User: The target is a DUF1801 domain-containing protein from Pseudomonadota.

Target sequence: MTAPGVDALLRSVADGKLRQDCYFLVKLMQNVVGEPARVCGDSVLGFGSRPGRAAGAEGDFRLGFAPRRNEITLYLGGGLEGLETIVARLGKYRAGKACLHLKGLDGINPTVLQQLLVEANARARAG

Starting nanobody, numbered sequentially: DVQLVESGGGLVQPGGSLRLSCAASESAVRSYFLAWYRQGPGEQRELVAVIFIDGRTLYADSVKGRFTISRDNAKNMVYLLMSNLRPEDTAVYYCNRFGEEPWGQGTQVTVSS

A model of the two together, with the target as the first chain:
Amino acid sequence: MTAPGVDALLRSVADGKLRQDCYFLVKLMQNVVGEPARVCGDSVLGFGSRPGRAAGAEGDFRLGFAPRRNEITLYLGGGLEGLETIVARLGKYRAGKACLHLKGLDGINPTVLQQLLVEANARARAG
Amino acid sequence: DVQLVESGGGLVQPGGSLRLSCAASESAVRSYFLAWYRQGPGEQRELVAVIFIDGRTLYADSVKGRFTISRDNAKNMVYLLMSNLRPEDTAVYYCNRFGEEPWGQGTQVTVSS
Repeated sequence: MTAPGVDALLRSVADGKLRQDCYFLVKLMQNVVGEPARVCGDSVLGFGSRPGRAAGAEGDFRLGFAPRRNEITLYLGGGLEGLETIVARLGKYRAGKACLHLKGLDGINPTVLQQLLVEANARARAG
Repeated sequence: DVQLVESGGGLVQPGGSLRLSCAASESAVRSYFLAWYRQGPGEQRELVAVIFIDGRTLYADSVKGRFTISRDNAKNMVYLLMSNLRPEDTAVYYCNRFGEEPWGQGTQVTVSS
């Protein structure tokens, strides 16, 4: 049990290009949420908390992502419902049940990504 | 003590060009990425271009093909070369490494006939 911090998780990402994308996402999500990242489980970086959870409770963040071997999974706390118009403009992604899979940030419109995260955070905060 | 100072803005005709400059501290140019943002009247700041430490770039679709972000590490400078400018590009432009405070004063770009 030695993976205690955000930086340790990010440094463990072997692909340098993907690791840089992850650092960018940490800062973007922190800016949108107004709170620093925390490690959730083994591999998820989470930001913020949702209504109805005790302060300091783990695992119910408003935004998050997980670095994978060759992709990044974005987690939006309120799911994808209501975000379809914004997501359609995002660029290259694969949609999951309540998440988006990116091969990295190449092919992603950074303005749309920022807009998506702002709206997703607002929706997750509302409840 | 990261400092980022924007300059190079001005009034330009549609179709014209400008090069914005961002004077950065030595520590700022060693960041994983640096970015240009812009904020139009009554709008939130939006991310328009990113340059990573390895030289890779990202662009908003609205500026792709017209704007080029670059860096000169020897001079601690980041640039935004804007070509084929349109009135919709009118904004205050900011250079920032993390999208967080403190923001500089920015540099005004006005595209008008």

Every structure and binding outcome here is a computational prediction, not a measurement.

So if I introduce Phe33 to Leu and Leu58 to Pro in the binder, does binding go down?

Expert: Yes, predicted binding drops sharply. In the starting design, Phe33 in CDR1 rests on the target's Phe24 and Lys27, and Leu58 in CDR2 on its Leu105 and Pro110. The variant has no reliable pose. Losing the ring or distorting the backbone with proline could each be responsible.

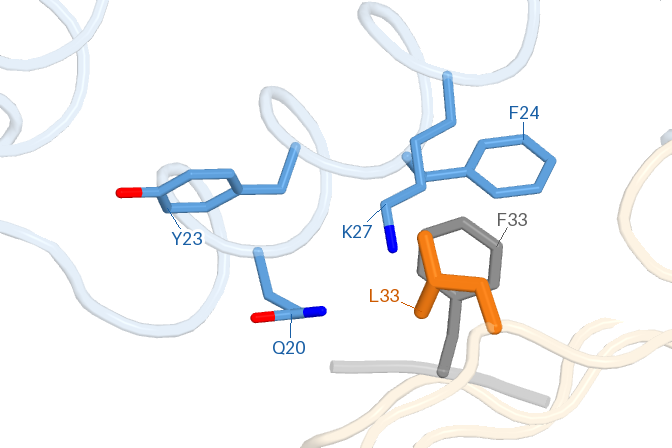
Phe33 to Leu near target Phe24 and Lys27, with the old side chain gray, the new one orange and target residues blue. Throughout, dashed lines are the polar contacts of just the one model drawn; the discussion ignores those that don't recur across predictions.

User: Does the variant with Phe33 to Arg and Glu100 to Gln lose affinity?

Expert: Yes, much of the predicted affinity is lost, and the binder cannot be placed confidently. Glu100 in CDR3 only grazes the target's Lys27, Gln30 and Asn31, so the likelier cause is a charged arginine replacing the ring against target Phe24.

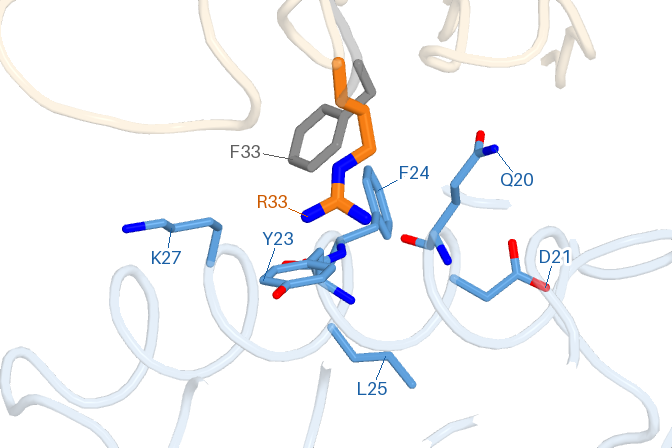
Phe33 to Arg, laid onto the earlier pose near target Tyr23, Phe24 and Lys27.

User: True or false: Ile53 to Pro with Asp54 to Gly would outperform the starting design.

Expert: True, it is predicted to bind far better and becomes the best design so far. In CDR2, Asp54 lay against target Gln20 and Ile53 brushed it, while neither replacement makes steady contact. Elsewhere, binder Phe33 gains target Tyr23, and binder Phe98 gains target Phe24 and Leu28. Binder Tyr32 leaves Tyr23, and binder Leu47 loses Phe24 and a backbone hydrogen bond to target Gln114. Proline and glycine may reshape the turn so that the phenylalanines sit better.

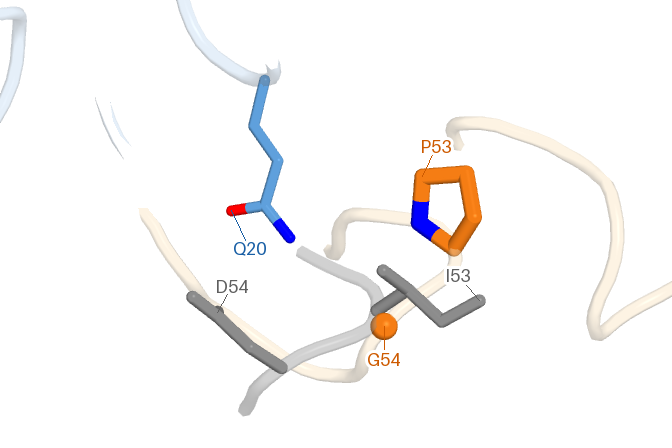
Ile53 to Pro and Asp54 to Gly beside target Gln20.

User: If I add Arg56 to Ile, does binding go down?

Expert: Yes, it drops steeply in the prediction. Arg56 in CDR2 forms salt bridges with the target's Asp21 and Asp106 and lies along its Lys17, despite their like charges. Isoleucine cannot pair with those acids, which may be why no dependable pose emerges.

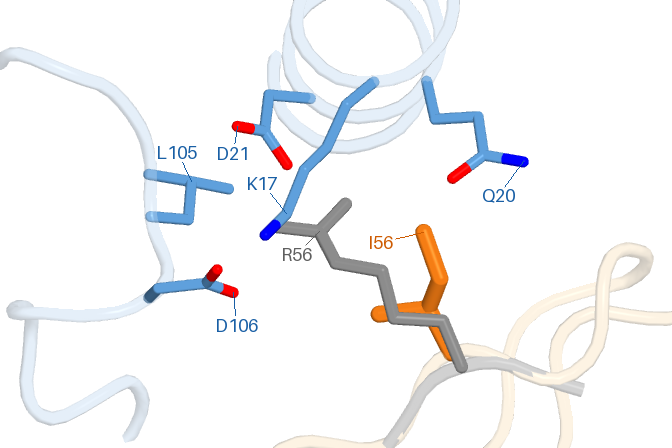
Arg56 to Ile, laid onto the earlier pose near target Lys17, Asp21 and Asp106.

User: Does the Tyr59 to His variant lose affinity?

Expert: No, predicted affinity is about the same, and the edit is not kept. Either ring at this CDR2 position only skims target Pro110, so there seems little to gain or lose.

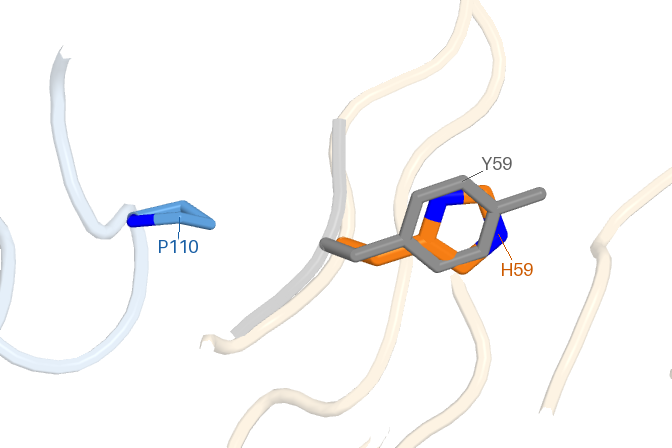
Tyr59 to His beside target Pro110.

User: True or false: Glu100 to Trp would outperform the best design so far.

Expert: False, it is expected to underperform. In the best design so far, Glu100 lies against target Lys27 and forms a salt bridge with it, whereas tryptophan finds no steady contact. Binder Phe33 picks up Lys27 and binder Pro53 gains a backbone hydrogen bond to target Gln20, but these apparently do not make up for the lost charge pair.

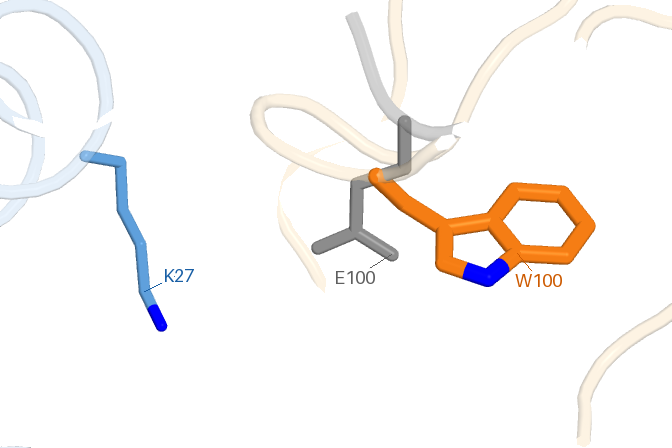
Glu100 to Trp beside target Lys27.

User: So if I introduce Tyr32 to His and Leu34 to Met, does binding go down?

Expert: No, predicted binding goes up, making this the best design so far. Neither CDR1 position holds a steady contact with the target before or after, so the contacts do not explain the gain, and neither edit can be credited alone.

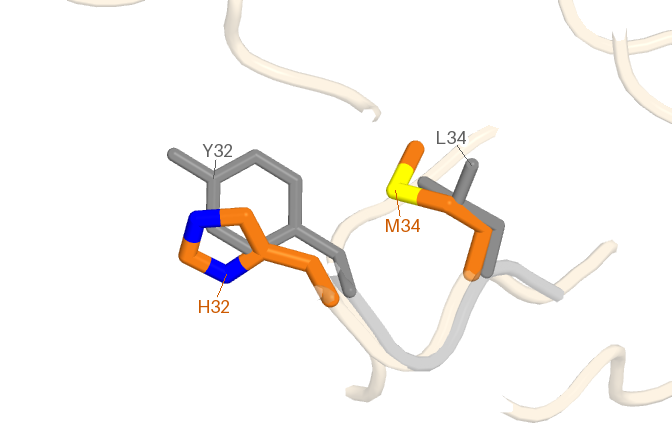
Tyr32 to His and Leu34 to Met, with no target residue close enough to draw.

User: Does the variant with Phe33 to Arg and Phe52 to Glu lose affinity?

Expert: Yes, the computed loss is large, with no trustworthy pose. Phe33 was against the target's Tyr23 and Phe24, and Phe52 in CDR2 against its Gln20 and Phe24. Charged side chains are probably poor substitutes for the rings around that nonpolar phenylalanine.

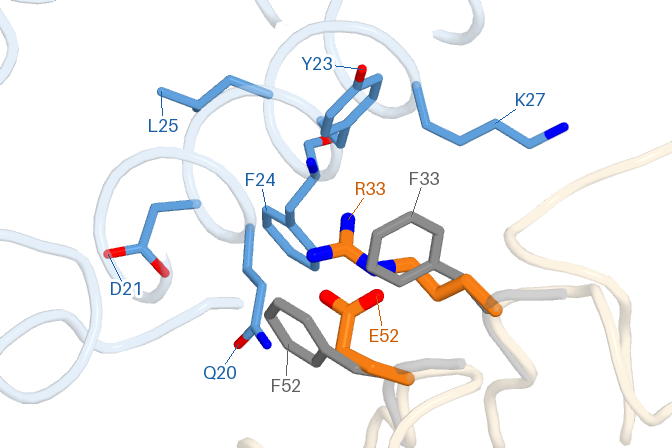
Phe33 to Arg and Phe52 to Glu, laid onto the earlier pose near target Gln20, Tyr23 and Phe24.

User: True or false: Phe52 to Asp with Arg56 to Ile would bind better than the best design so far.

Expert: False, it is predicted to fall far behind, and its placement is uncertain. The edits remove the ring on target Gln20 and Phe24, along with the arginine that bridges target Asp21 and Asp106 and now also hydrogen-bonds to Gln20. Arg56 to Ile was very damaging alone, so the aspartate's share is unclear.

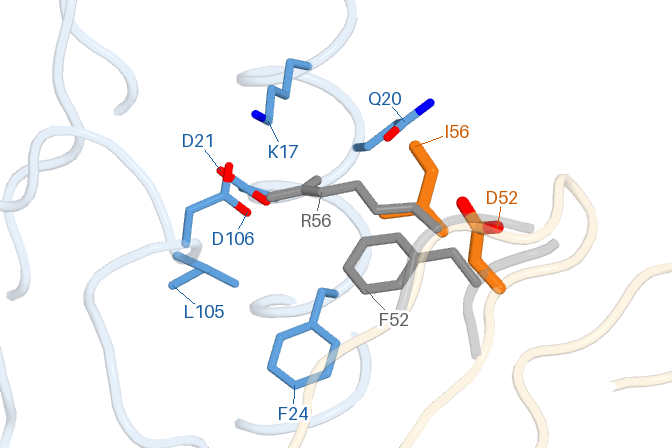
Phe52 to Asp and Arg56 to Ile, laid onto the earlier pose near target Asp21, Phe24 and Asp106.

User: If I introduce Arg56 to Lys and Tyr59 to Leu, does binding go down?

Expert: Yes, modelled binding drops a long way. Lysine keeps the salt bridges to target Asp21 and Asp106 but loses the packing on target Lys17 and the hydrogen bond to target Gln20. Position 59 still only grazes target Pro110, while binder Leu58 gains contact with it. Positive charge alone seems insufficient, and arginine's reach and flat hydrogen-bonding head may matter, though Leu59 could contribute to the loss.

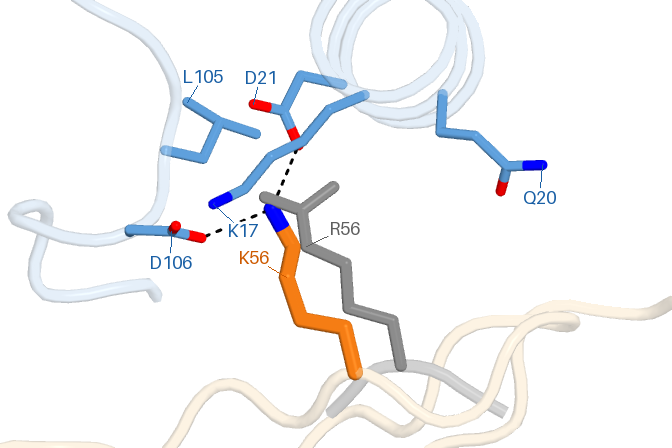
Arg56 to Lys among target Lys17, Gln20, Asp21 and Asp106.

User: Does the variant with Phe52 to Leu and Gly99 to Ala lose affinity?

Expert: Yes, predicted affinity falls heavily. Leu52 no longer reaches target Phe24 and just brushes target Gln20 and Asp21, and binder Arg56 loses its hydrogen bond to Gln20. In CDR3, Ala99 settles against target Asn31, which glycine hardly met. The missing ring looks the likelier cause, since leucine offers less surface despite being hydrophobic.

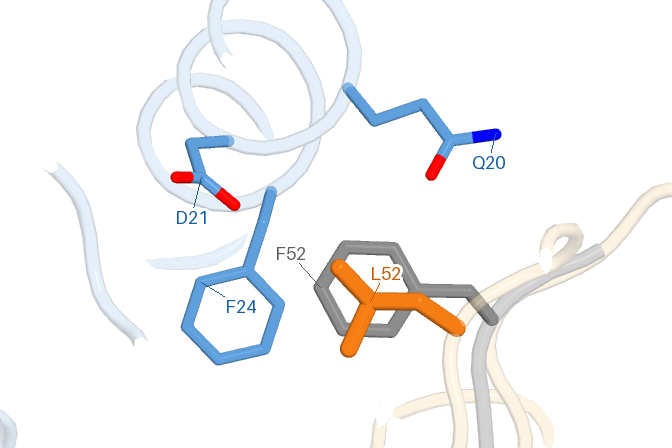
Phe52 to Leu near target Gln20, Asp21 and Phe24.

User: True or false: Arg56 to His with Tyr59 to Val would outperform the best design so far.

Expert: False, it is predicted to underperform badly. His56 touches target Lys17 and hydrogen-bonds to target Asp21, but the salt bridges and the bond to target Gln20 vanish. Val59 stays marginal at target Pro110. Binder Phe52 and Leu58 gain contact with Asp21 and Pro110 respectively, while binder Phe98 loses a backbone hydrogen bond to target Asn31 and binder Glu100 its packing on target Lys27. Histidine is probably too short and too weakly charged here.

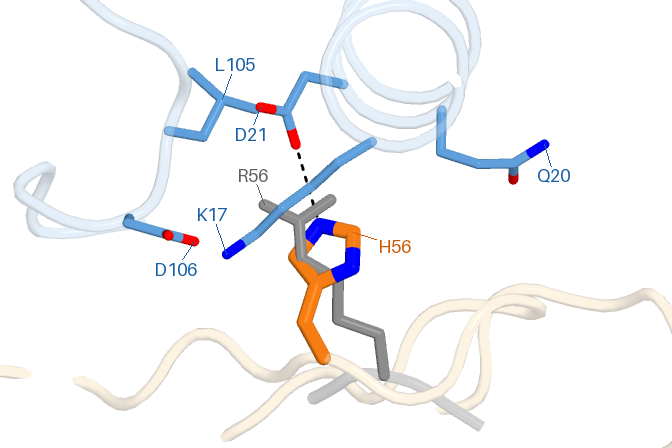
Arg56 to His near target Lys17, Asp21 and Asp106.

User: So if I introduce Tyr59 to Ser and Gly99 to Asn, does binding go down?

Expert: No, predicted binding holds about steady, and neither edit is carried forward. Ser59 skims target Pro110 as tyrosine did. Asn99 lies against target Asn31 and hydrogen-bonds to it through backbone and side chain, but binder Phe98 loses its backbone bond to that residue, so the changes may cancel.

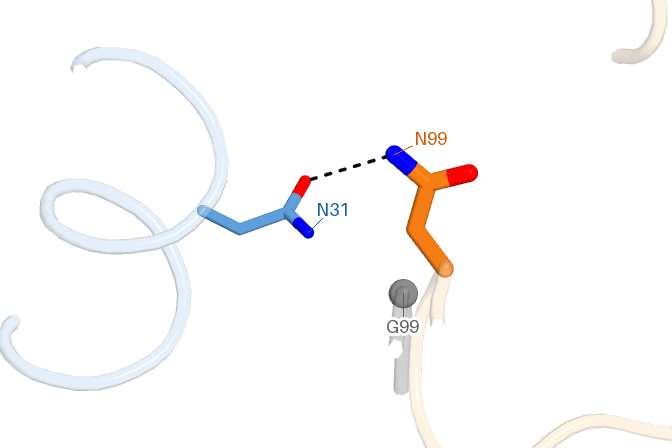
Gly99 to Asn beside target Asn31.

User: Does the variant with Val50 to Arg and Leu58 to Glu lose affinity?

Expert: Yes, a large loss is predicted, with no convincing pose. Both CDR2 residues were against target Phe24, and Leu58 also met target Leu105. Burying charges on this hydrophobic patch is likely costly, though the two effects cannot be separated.

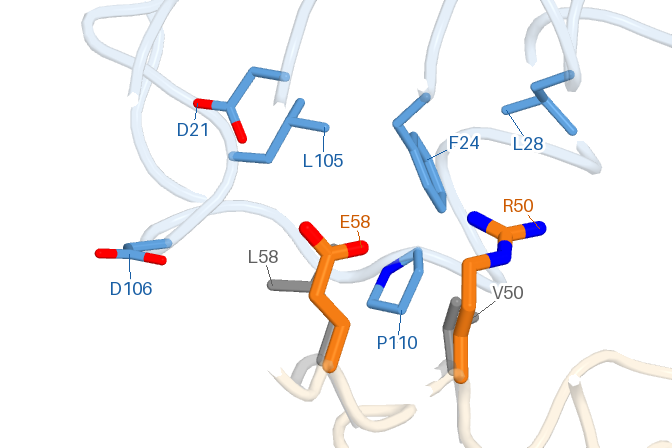
Val50 to Arg and Leu58 to Glu, laid onto the earlier pose near target Phe24, Leu105 and Pro110.

User: True or false: Arg56 to Glu with Tyr59 to Val would beat the best design so far.

Expert: False, it is expected to bind far worse and cannot be positioned reliably. Tyr59 scarcely touched target Pro110, whereas Arg56 paired with target Asp21 and Asp106. A glutamate would presumably repel both acids.

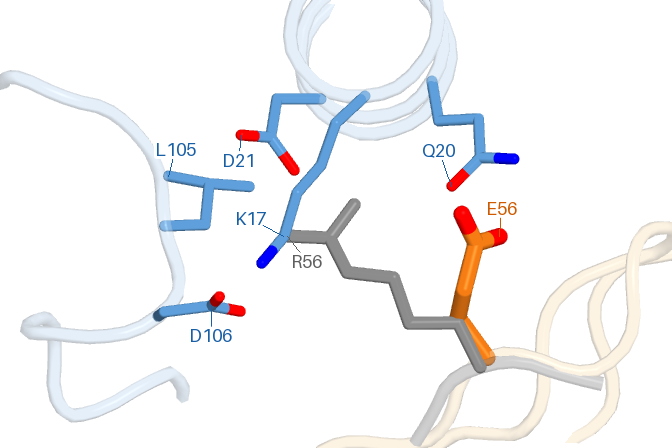
Arg56 to Glu, laid onto the earlier pose near target Lys17, Asp21 and Asp106.

User: If I introduce Gly99 to Ala alone, does binding go down?

Expert: No, it goes up in the prediction, and this becomes the best design so far. Where glycine only brushed target Asn31, alanine rests against it and makes a backbone hydrogen bond in place of binder Phe98's. Binder Arg56 gains a hydrogen bond to the backbone of target Lys17, and binder Leu58 gains target Pro110. The methyl group may fill a small gap and steady the loop. This also points to Phe52 to Leu as the harmful edit in their earlier pairing.

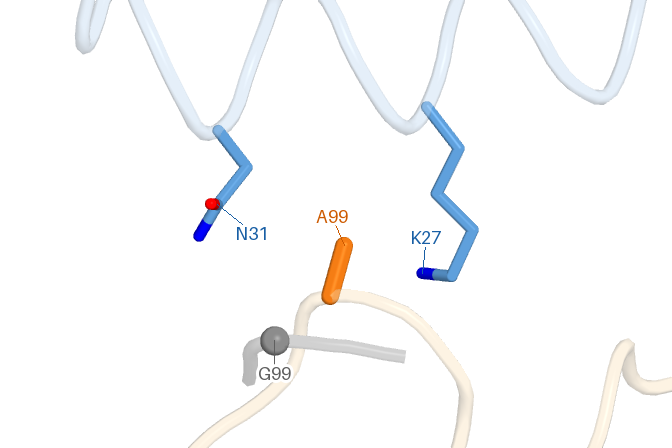
Gly99 to Ala near target Lys27 and Asn31.

User: Does the variant with Phe33 to Gly and Phe52 to Trp lose affinity?

Expert: Yes, computed affinity falls greatly. Gly33 gives up the packing on target Tyr23 and Phe24, while Trp52 keeps target Gln20 and Phe24 and adds a hydrogen bond to Gln20's backbone. The binder's framework residues Arg45, Glu46 and Leu47 gain contacts, but its Arg56 loses the bond to target Lys17 and its Phe98 leaves target Leu28. Removing the Phe33 ring is a plausible cause, although tryptophan's bulk may also shift the binder.

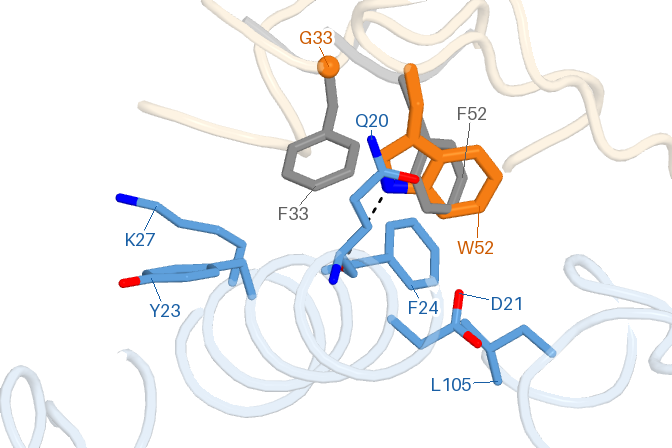
Phe33 to Gly and Phe52 to Trp near target Gln20, Tyr23 and Phe24.

User: Which design is best overall, and what does this target want?

Expert: The best carries Tyr32 to His, Leu34 to Met, Ile53 to Pro, Asp54 to Gly and Gly99 to Ala. It is predicted to bind far better than the start, with a confidently modelled interface.

Its sequence is: DVQLVESGGGLVQPGGSLRLSCAASESAVRSHFMAWYRQGPGEQRELVAVIFPGGRTLYADSVKGRFTISRDNAKNMVYLLMSNLRPEDTAVYYCNRFAEEPWGQGTQVTVSS

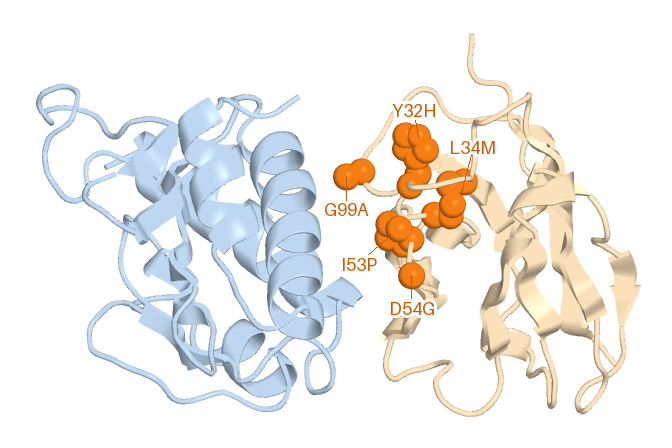
The whole final complex, with the target pale blue, the binder pale orange and side chains that differ from the start as orange spheres.

The predictions favor a nonpolar cluster on and around target Phe24, formed by the binder's aromatic Phe33, Phe52 and Phe98 and aliphatic Val50, with its Leu47 and Leu58 covering target Pro110. They favor arginine specifically at binder position 56, facing target Asp21 and Asp106, and glutamate at 100, facing target Lys27. Alanine suits binder position 99 beside target Asn31, and the binder pairs Pro53 with Gly54 and His32 with Met34 help without steady contacts of their own. Position 59 appears more tolerant. The predictions argue against putting charges into the nonpolar cluster, shrinking the rings at 33 or 52, and replacing Arg56, even with lysine.